Target, a ricin B lectin domain-containing protein from Streptomyces: MRIRTAALATAAAATLGTVLTAAPAQAAPRYNISINIADAFCLDIPNSNPYNGQVVQQWTCNDSNAQKWNVLDSGSHYFKVQSAAWPQFCLNNWSGGGAQGDYIKLYNCDSVDSNFNTVGADFGNYWQFQPMKASANCVNMYGGQTPGAVMRLFPCSDTGPNSRFRLYPIW

Starting design, a 67-residue minibinder: NEAAEERFQELAFLFFNGSVQGMSFDEIDSILDELSSLADEAGSQALSDIAALLRHGFERYVEAVEA

Computed backbone of the complex, before any changes:
Amino acid sequence: MRIRTAALATAAAATLGTVLTAAPAQAAPRYNISINIADAFCLDIPNSNPYNGQVVQQWTCNDSNAQKWNVLDSGSHYFKVQSAAWPQFCLNNWSGGGAQGDYIKLYNCDSVDSNFNTVGADFGNYWQFQPMKASANCVNMYGGQTPGAVMRLFPCSDTGPNSRFRLYPIW
Amino acid sequence: NEAAEERFQELAFLFFNGSVQGMSFDEIDSILDELSSLADEAGSQALSDIAALLRHGFERYVEAVEA
Repeated sequence: MRIRTAALATAAAATLGTVLTAAPAQAAPRYNISINIADAFCLDIPNSNPYNGQVVQQWTCNDSNAQKWNVLDSGSHYFKVQSAAWPQFCLNNWSGGGAQGDYIKLYNCDSVDSNFNTVGADFGNYWQFQPMKASANCVNMYGGQTPGAVMRLFPCSDTGPNSRFRLYPIW
Repeated sequence: NEAAEERFQELAFLFFNGSVQGMSFDEIDSILDELSSLADEAGSQALSDIAALLRHGFERYVEAVEA
């Protein structure tokens, strides 16, 4: 009988890739995050290969998906820095303790350790990212302006350029 | 609402290019209020997130200066 022909509904159901989420992945703005005043390096996901525990590096700015980020309001004056291309991942204070030298890595955005404050000292020019649980340390281009160096925590009071990020919106 | 988005981008750029550094606190506060209104008018969560970030940064700056 034609039940199998009616089972072709499988094809119709399978072709309903229209179930692709109506949730616009691009609802939130994306930023290329640059360091210091020379914008030569951008916050980058190594090899465009995101996973829980992946380090975050500085890399020559190249407009790749690895360098596109959203800033999400997280309430109570916190925000998250989310990968725009892989929105399940955010910058995360990996240790949860916020000590100098601690790594910034990718983790899920729901984590309390994915919440950051900004430091107000250079408002209107640069941004510093202070993890919620770090009392005195900010995200830093650890080791200076070298391609492939990874993001770690260093004192927010440091006057050098390595913790001072410019945000360049992608509209 | 294309006009609201264009106006938002013009005002927000003052924060990203450093122009707000020459402004008074009252001027900056007024611009931030307008950004919030424009984000609402545009119906854009992305613009609302930017406006919230800029407002938060300003509040942290005021705290640092007045401490």

The site combined strand residues of the target, including V71, F79, W127 and L167, with loop residues such as H77, F123 and W171. Binder helix 1 lay against target P169 and W171, and the following loop hydrogen-bonded to the target backbone at F123 and G124. Helix 3 ran from target P29 across the hydrophobic strand surface to H77 and G120. All structures and binding outcomes here were predicted, and none was measured. Each mutant was built on and compared with the incumbent, the best design up to that point.

## Mutant 1: Q45L/H56Q

The verdict on Q45L/H56Q was a large predicted loss. In helix 3, Q45 had made no stable target contact, whereas H56 had rested on target H77 and hydrogen-bonded to its backbone. The mutant could not be placed reliably. Losing the histidine ring was a plausible cause, but the changes were not separated.

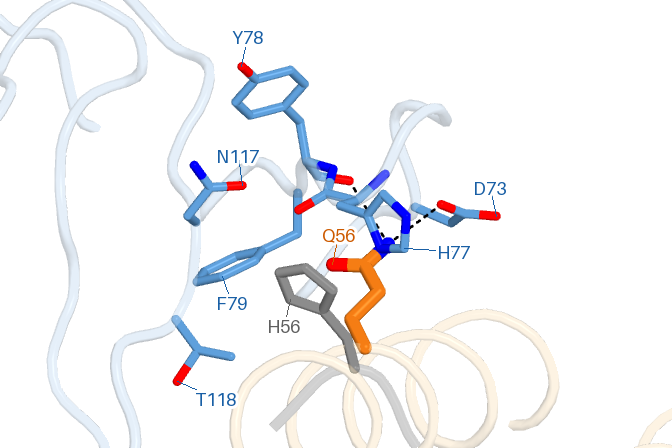
H56Q beside target D73, H77 and Y78, with the old side chain gray, the new one orange and target residues blue. Only one of the repeated predictions is pictured each time, with dashes for its possible hydrogen bonds; only those that persist from model to model count as bonds in the text.

## Mutant 2: D40E/L53M

Per the model, binding after D40E/L53M moved downward. Binder position 40, in helix 2, stayed out of contact. M53 kept the leucine's contacts with target V71, F79 and W127 and added L167, but binder H56 lost its hydrogen bond to the target H77 backbone. That loss or methionine's flexibility may have outweighed the extra reach.

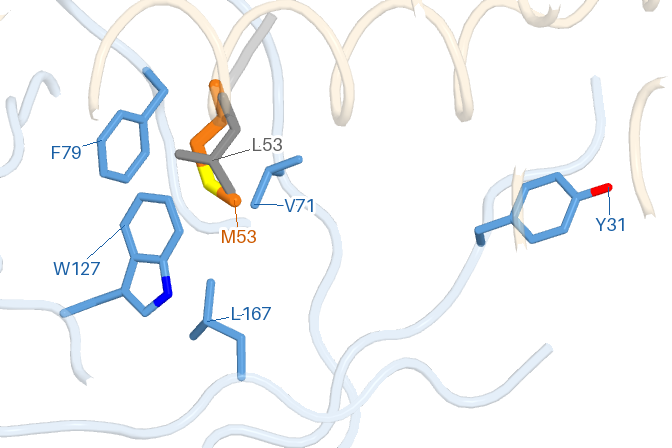
L53M among target V71, F79, W127 and L167.

## Mutant 3: A46G

The binder was modified by A46G, and its predicted affinity rose. The helix 3 alanine had sat against target P29; glycine only grazed A28 and P29, and binder R60 stopped packing against target T118. Glycine usually costs helix stability, so relief of crowding was a possible explanation, though the contacts did not establish it. This mutant became the incumbent.

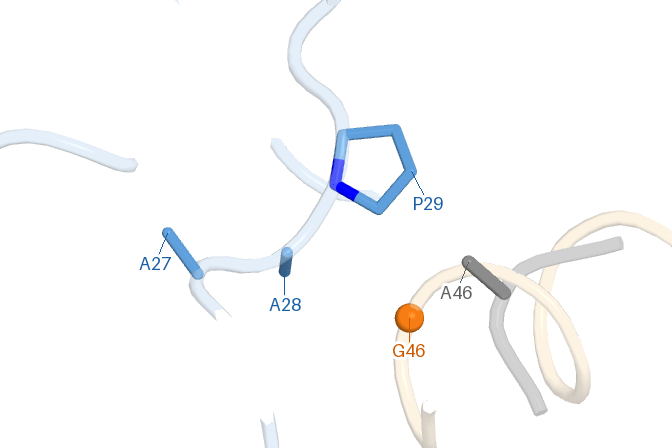
A46G next to target A27, A28 and P29.

## Mutant 4: F8L

F8L was assessed as a large loss in predicted binding. F8, in helix 1, had leaned on target W171, and leucine found no lasting contact. A broad aromatic ring probably reached the tryptophan where the shorter side chain could not.

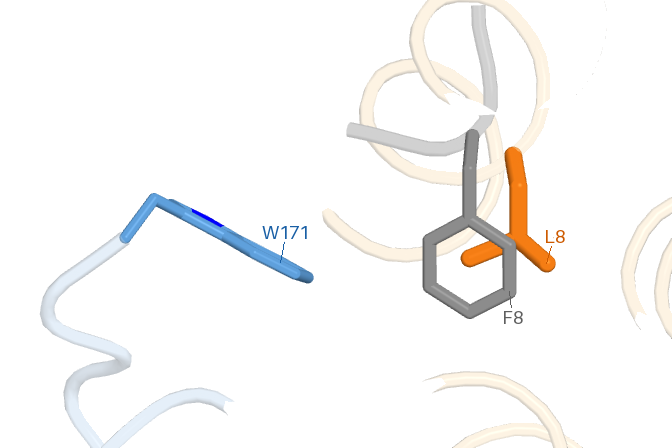
F8L with target W171.

## Mutant 5: D49E

Modelled binding after D49E fell far below the incumbent's. D49, in helix 3, had touched target L72 and hydrogen-bonded to the backbone of D73, despite that residue's nearby negative charge. No dependable pose emerged for the mutant. Because glutamate keeps the charge, its extra length seemed the likelier problem, perhaps by spoiling the hydrogen bond.

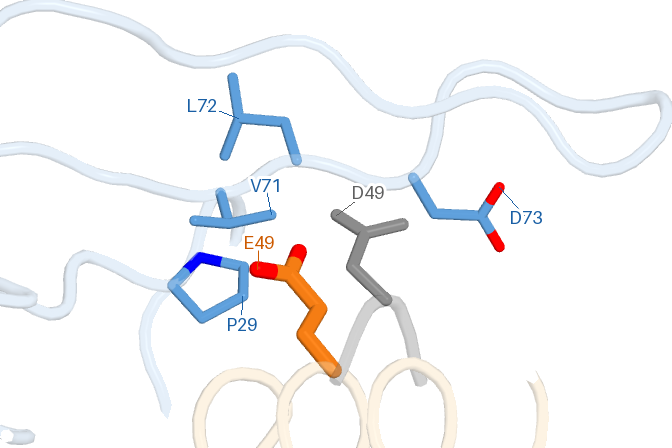
D49E near target V71, L72 and D73.

## Mutant 6: L53V

With L53V, predicted affinity held about steady. Valine retained contact with target V71, F79 and W127 and also met D73. Binder H56 and E59 gained hydrogen bonds to target D73 and H77, respectively. The patch apparently tolerated a smaller hydrophobic residue, but the added contacts brought no clear advantage, and L53 was kept.

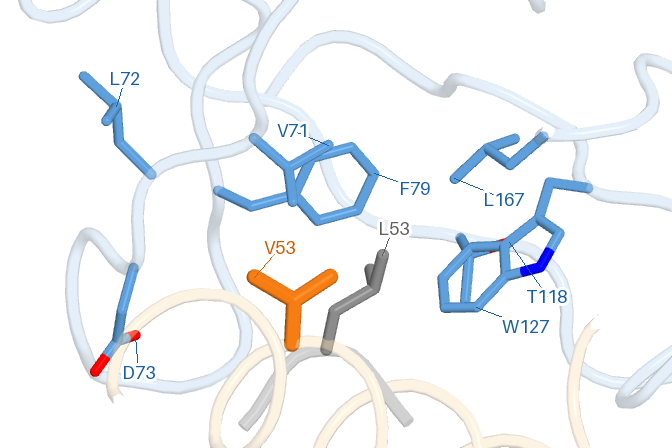
L53V among target V71, D73, F79 and W127.

## Mutant 7: E6D/Q9D

For E6D/Q9D, the computed verdict was a loss. In helix 1, E6 had been free of the target and Q9 had lain against target W171. Both aspartates formed salt bridges with target R30, as did binder E5, and D9 still touched W171. However, the binder shifted, taking its F8 and I50 off that tryptophan. The charge pairs may have been a poor exchange for hydrophobic packing.

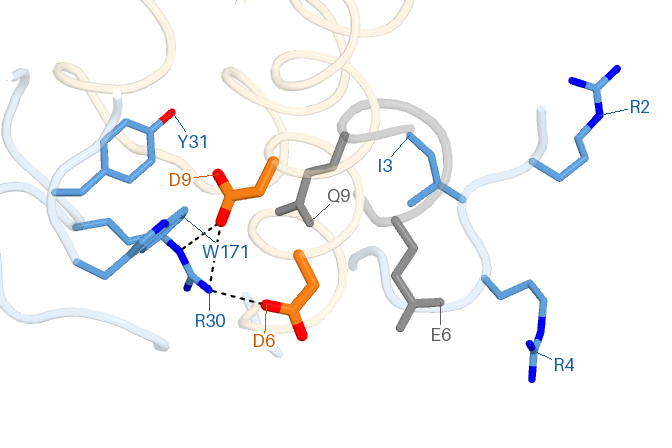
E6D/Q9D with target R30, Y31 and W171.

## Mutant 8: F16Y/L53E

In the model, F16Y/L53E moved binding sharply downward. F16, in helix 1, had contacted target Y31, L167 and P169, while binder L53 had covered V71, F79 and W127. The mutant had no trustworthy placement. Both changes added polarity against hydrophobic surface; burying a carboxylate is especially costly, though neither change could be blamed alone.

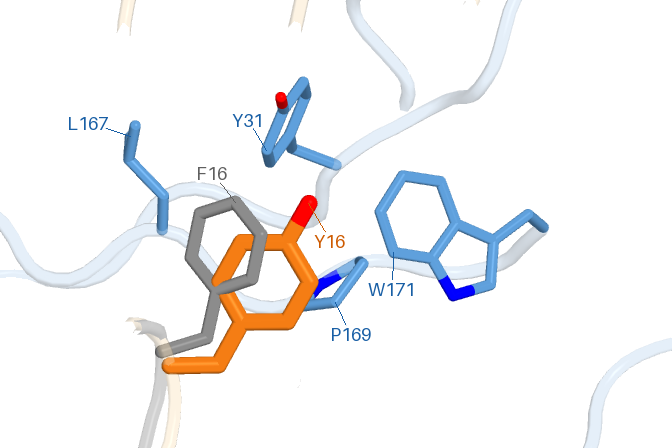
F16Y, with the mutant laid onto the earlier design's pose, near target Y31, L167, P169 and W171.

## Mutant 9: A64Y

The change A64Y lowered predicted affinity. A64, near the end of helix 3, had lacked a persistent partner. Tyrosine reached target G120 and A121, and binder R60 regained its packing with target T118. These added contacts did not explain the decline.

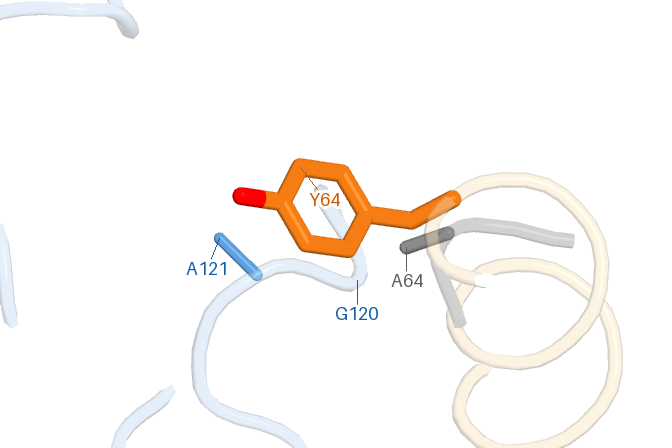
A64Y beside target G120 and A121.

## Mutant 10: A12L/G46F

Evaluation of A12L/G46F returned a large predicted loss. Binder A12, in helix 1, had abutted target W171, and binder G46 had lightly brushed A28 and P29. With both enlarged, the binding pose was uncertain. Crowding at position 46 would agree with the earlier benefit of glycine, but L12 could also have interfered.

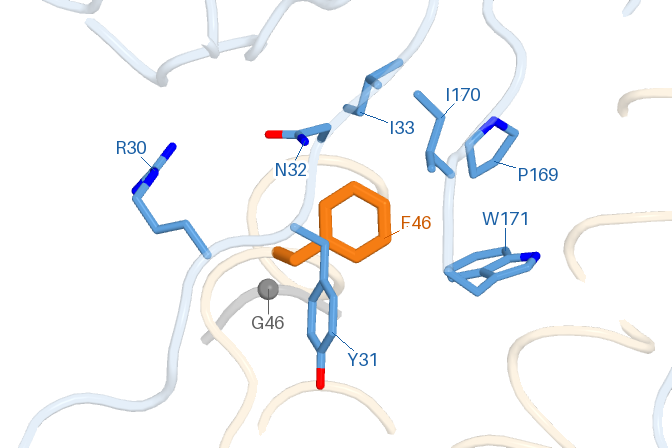
G46F with target R30, Y31, P169 and W171.

## Mutant 11: Q9R/L53F

Relative to the incumbent, computed binding after Q9R/L53F moved upward. R9 preserved the glutamine's packing against target W171 and added a hydrogen bond to its backbone. F53 kept target V71, F79 and W127 and extended to T118 and L167, suggesting that the ring filled this largely hydrophobic patch more fully. Binder E5 also met target Y31, binder V20 met G124, and binder H56 hydrogen-bonded to D73. Neither change was isolated, and both joined A46G in the new incumbent.

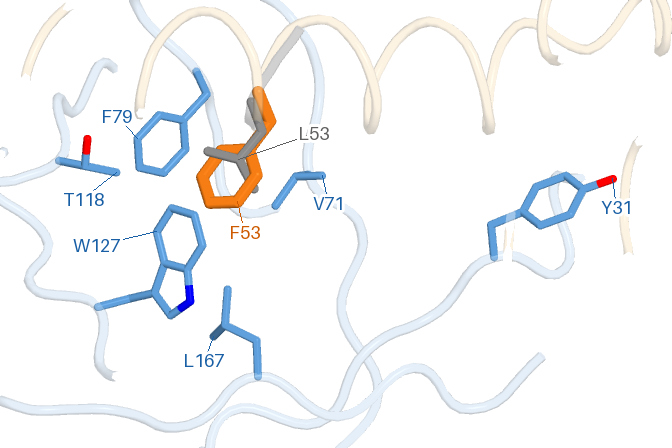
L53F among target V71, F79, T118, W127 and L167.

## Mutant 12: F16W/I50L

When the binder carried F16W/I50L, its predicted affinity fell steeply. F16 had contacted target W127, L167 and P169, of which W16 kept only P169. Binder position 50, in helix 3, moved from target W171 to Y31. The pose shifted, breaking the backbone hydrogen bond between binder G18 and target G124. The bulkier ring, the altered branching or both may have disturbed the fit.

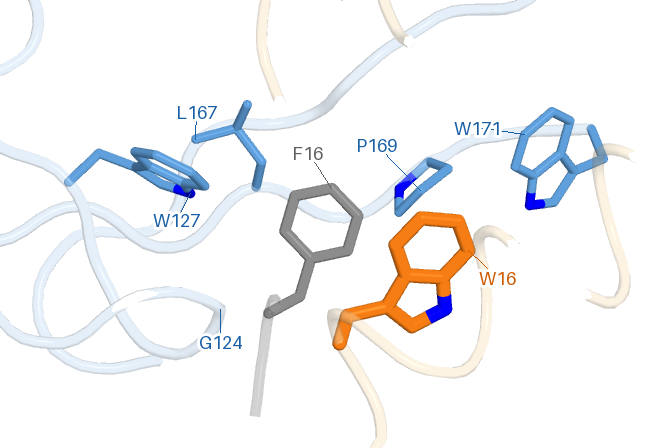
F16W near target W127, L167, P169 and W171.

## Mutant 13: Y61N

The verdict for Y61N was a large computed loss. Y61, in helix 3, had lain across target G120 and F123. Asparagine still touched F123 and hydrogen-bonded to the G120 backbone, but binder V20 left F123, and contacts around target Y31 rearranged. A small amide was apparently no substitute for aromatic surface against this loop.

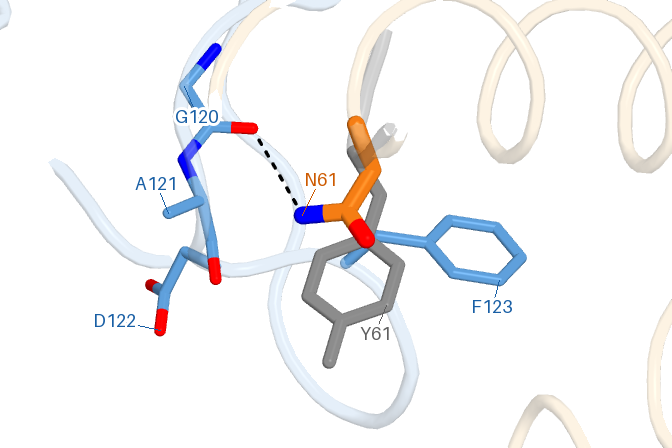
Y61N, with the old binder laid onto the new pose, beside target G120, A121, D122 and F123.

## Mutant 14: A64L

Per the model, A64L moved binding neither clearly up nor down. In this incumbent, A64 rested on target G120, whereas leucine only skimmed V119 and G120. Binder A12 gained contact with target W171, while binder H56 lost a hydrogen bond to H77, among other differences. As with tyrosine, extra bulk here seemed to offer nothing, and alanine stayed.

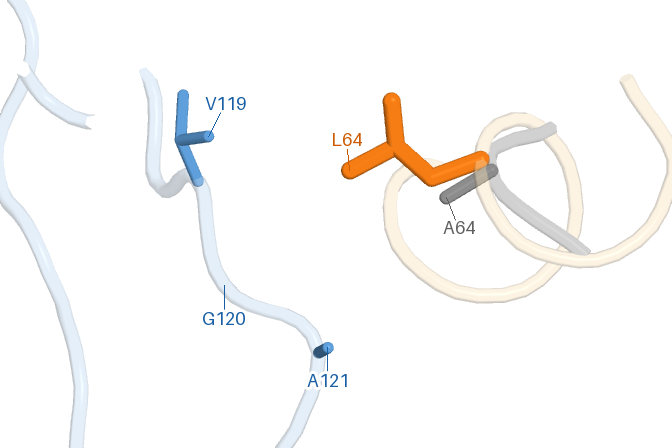
A64L next to target V119, G120 and A121.

## Mutant 15: H56R

Modifying the binder with H56R greatly reduced predicted affinity. Histidine had hydrogen-bonded to target D73 and H77 and packed against H77. Arginine instead lay along D73, G75 and S76, forming a salt bridge with D73 and a hydrogen bond to the S76 backbone. Binder E59 and R60 lost their hydrogen bonds to target H77 and T118. The compact ring probably supported a polar network that the salt bridge could not replace.

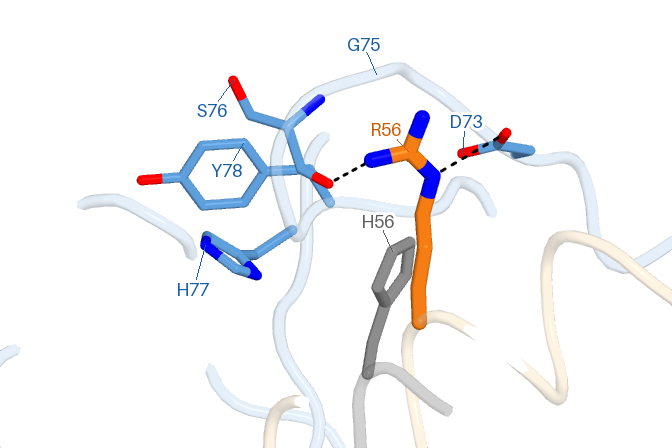
H56R with target D73, G75, S76 and H77.

## Mutant 16: F13D/Q21R

F13D/Q21R registered as a predicted loss. F13, in helix 1, had made no regular target contact, and aspartate hydrogen-bonded to target W171. In the binder loop, Q21 had touched target N125 and hydrogen-bonded to the F123 backbone; arginine contacted G124 and N125 without that bond. Binder V20 also left F123, so a looser hold on the target loop may have contributed.

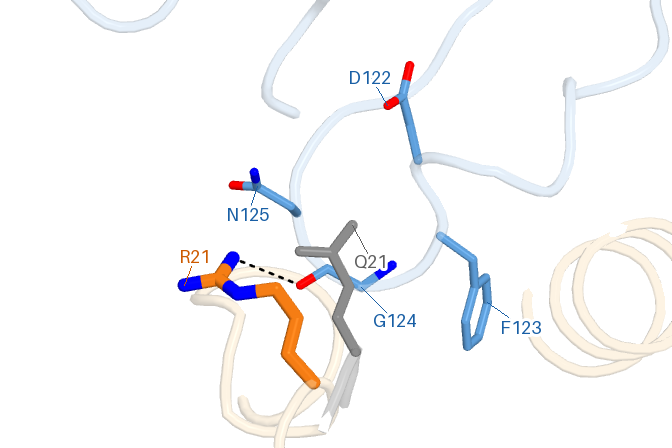
Q21R beside target F123, G124 and N125.

## Mutant 17: G57Q/Y61H

After G57Q/Y61H, modelled binding dropped below the incumbent's. G57, in helix 3, had scarcely reached target T118 and F123; glutamine contacted F79, F123 and W127 and hydrogen-bonded to the H77 backbone. Binder H61 kept the tyrosine's partners, adding target A121 and a hydrogen bond to the G120 backbone. Elsewhere, binder D49 left target L72. Burying polar groups may have cost more than the new bonds returned.

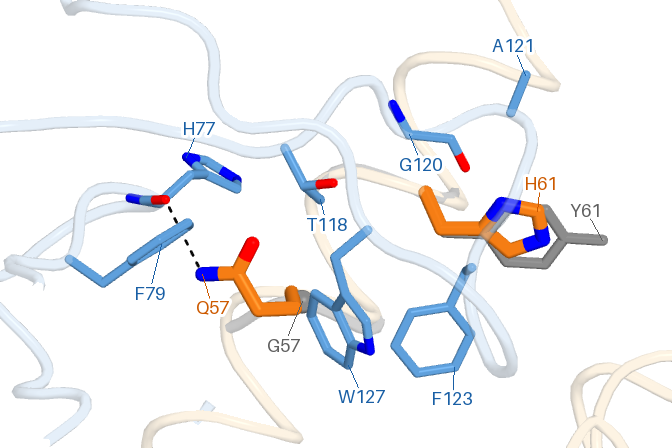
G57Q/Y61H, with the old binder laid onto the new pose, among target H77, F79, G120, F123 and W127.

## Mutant 18: F15W

With F15W in helix 1, expected affinity fell. Either ring packed against target F123, but in the mutant binder G18 and H56 lost their hydrogen bonds to target G124 and D73, respectively. The larger indole may have nudged the neighboring loops out of alignment.

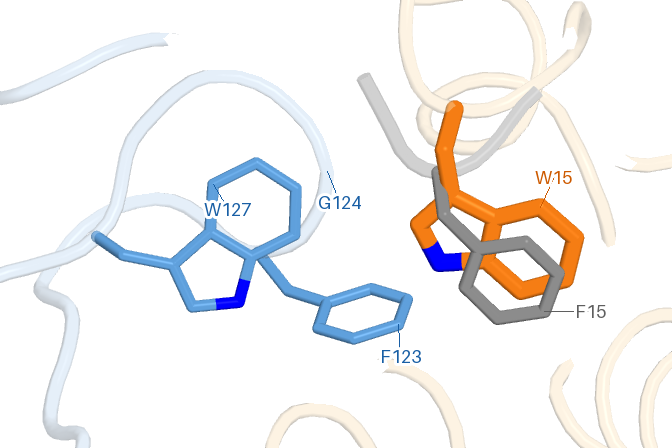
F15W near target F123, G124 and W127.

## Mutant 19: F16Y/G18S

The prediction for F16Y/G18S was a large loss. Y16 kept target L167 and P169 but lost W127. In the binder loop, S18 still hydrogen-bonded to the target G124 backbone, but the glycine's backbone-to-backbone pairing was gone, and binder V20 left G124. The added hydroxyl at position 16, the loss of glycine's conformational freedom or both could have been responsible.

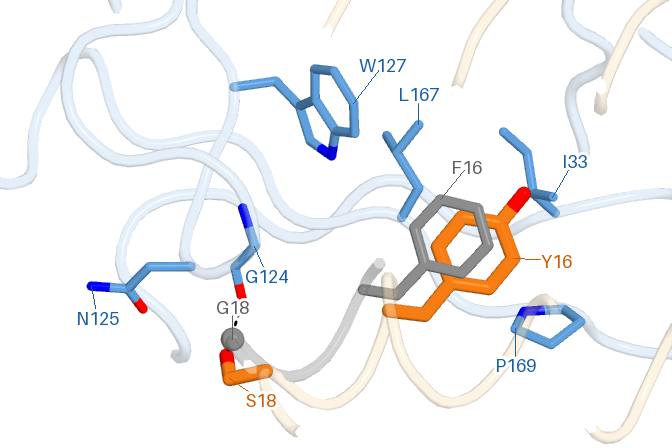
F16Y/G18S with target G124, W127, L167 and P169.

## Final design and target preferences

The best design was mutant 11, which carried Q9R/A46G/L53F relative to the start. Its predicted binding was far better than the starting design's, and its interface was modelled with confidence.

Final sequence: NEAAEERFRELAFLFFNGSVQGMSFDEIDSILDELSSLADEAGSQGLSDIAAFLRHGFERYVEAVEA

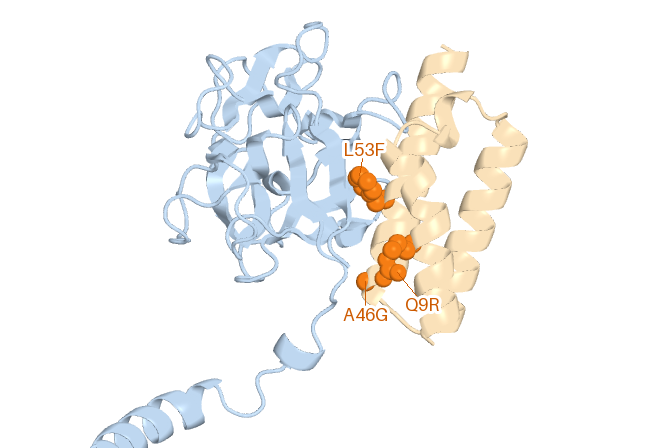
The final complex, with the target pale blue, the binder pale orange and side chains that differ from the start as orange spheres.

The predictions favored aromatic binder residues over the target's hydrophobic surface: F53 on the patch formed by V71, F79, W127 and L167, F16 beside L167 and P169, and F15 and Y61 against F123. Single changes supported F15 and Y61, as well as F8, which met target W171 in an earlier incumbent. Support for F16, F53 and R9 came only from paired changes, and position 53 also tolerated valine in place of leucine.

Around this core, the predictions favored closely fitted polar contacts: binder D49 at the target D73 backbone, binder H56 between target D73 and H77, and binder G18 and Q21 along the backbone of target G124 and F123. Glycine was preferred at binder position 46, and alanine sufficed at 64.

The computed results argued against lengthening binder residues 49 or 56, enlarging the phenylalanines at 15 or 16, shrinking the aromatics at 8 or 61, or placing charge on the hydrophobic patch. They favored keeping the existing packing and backbone hydrogen bonds over trading them for new salt bridges or a greater number of contacts.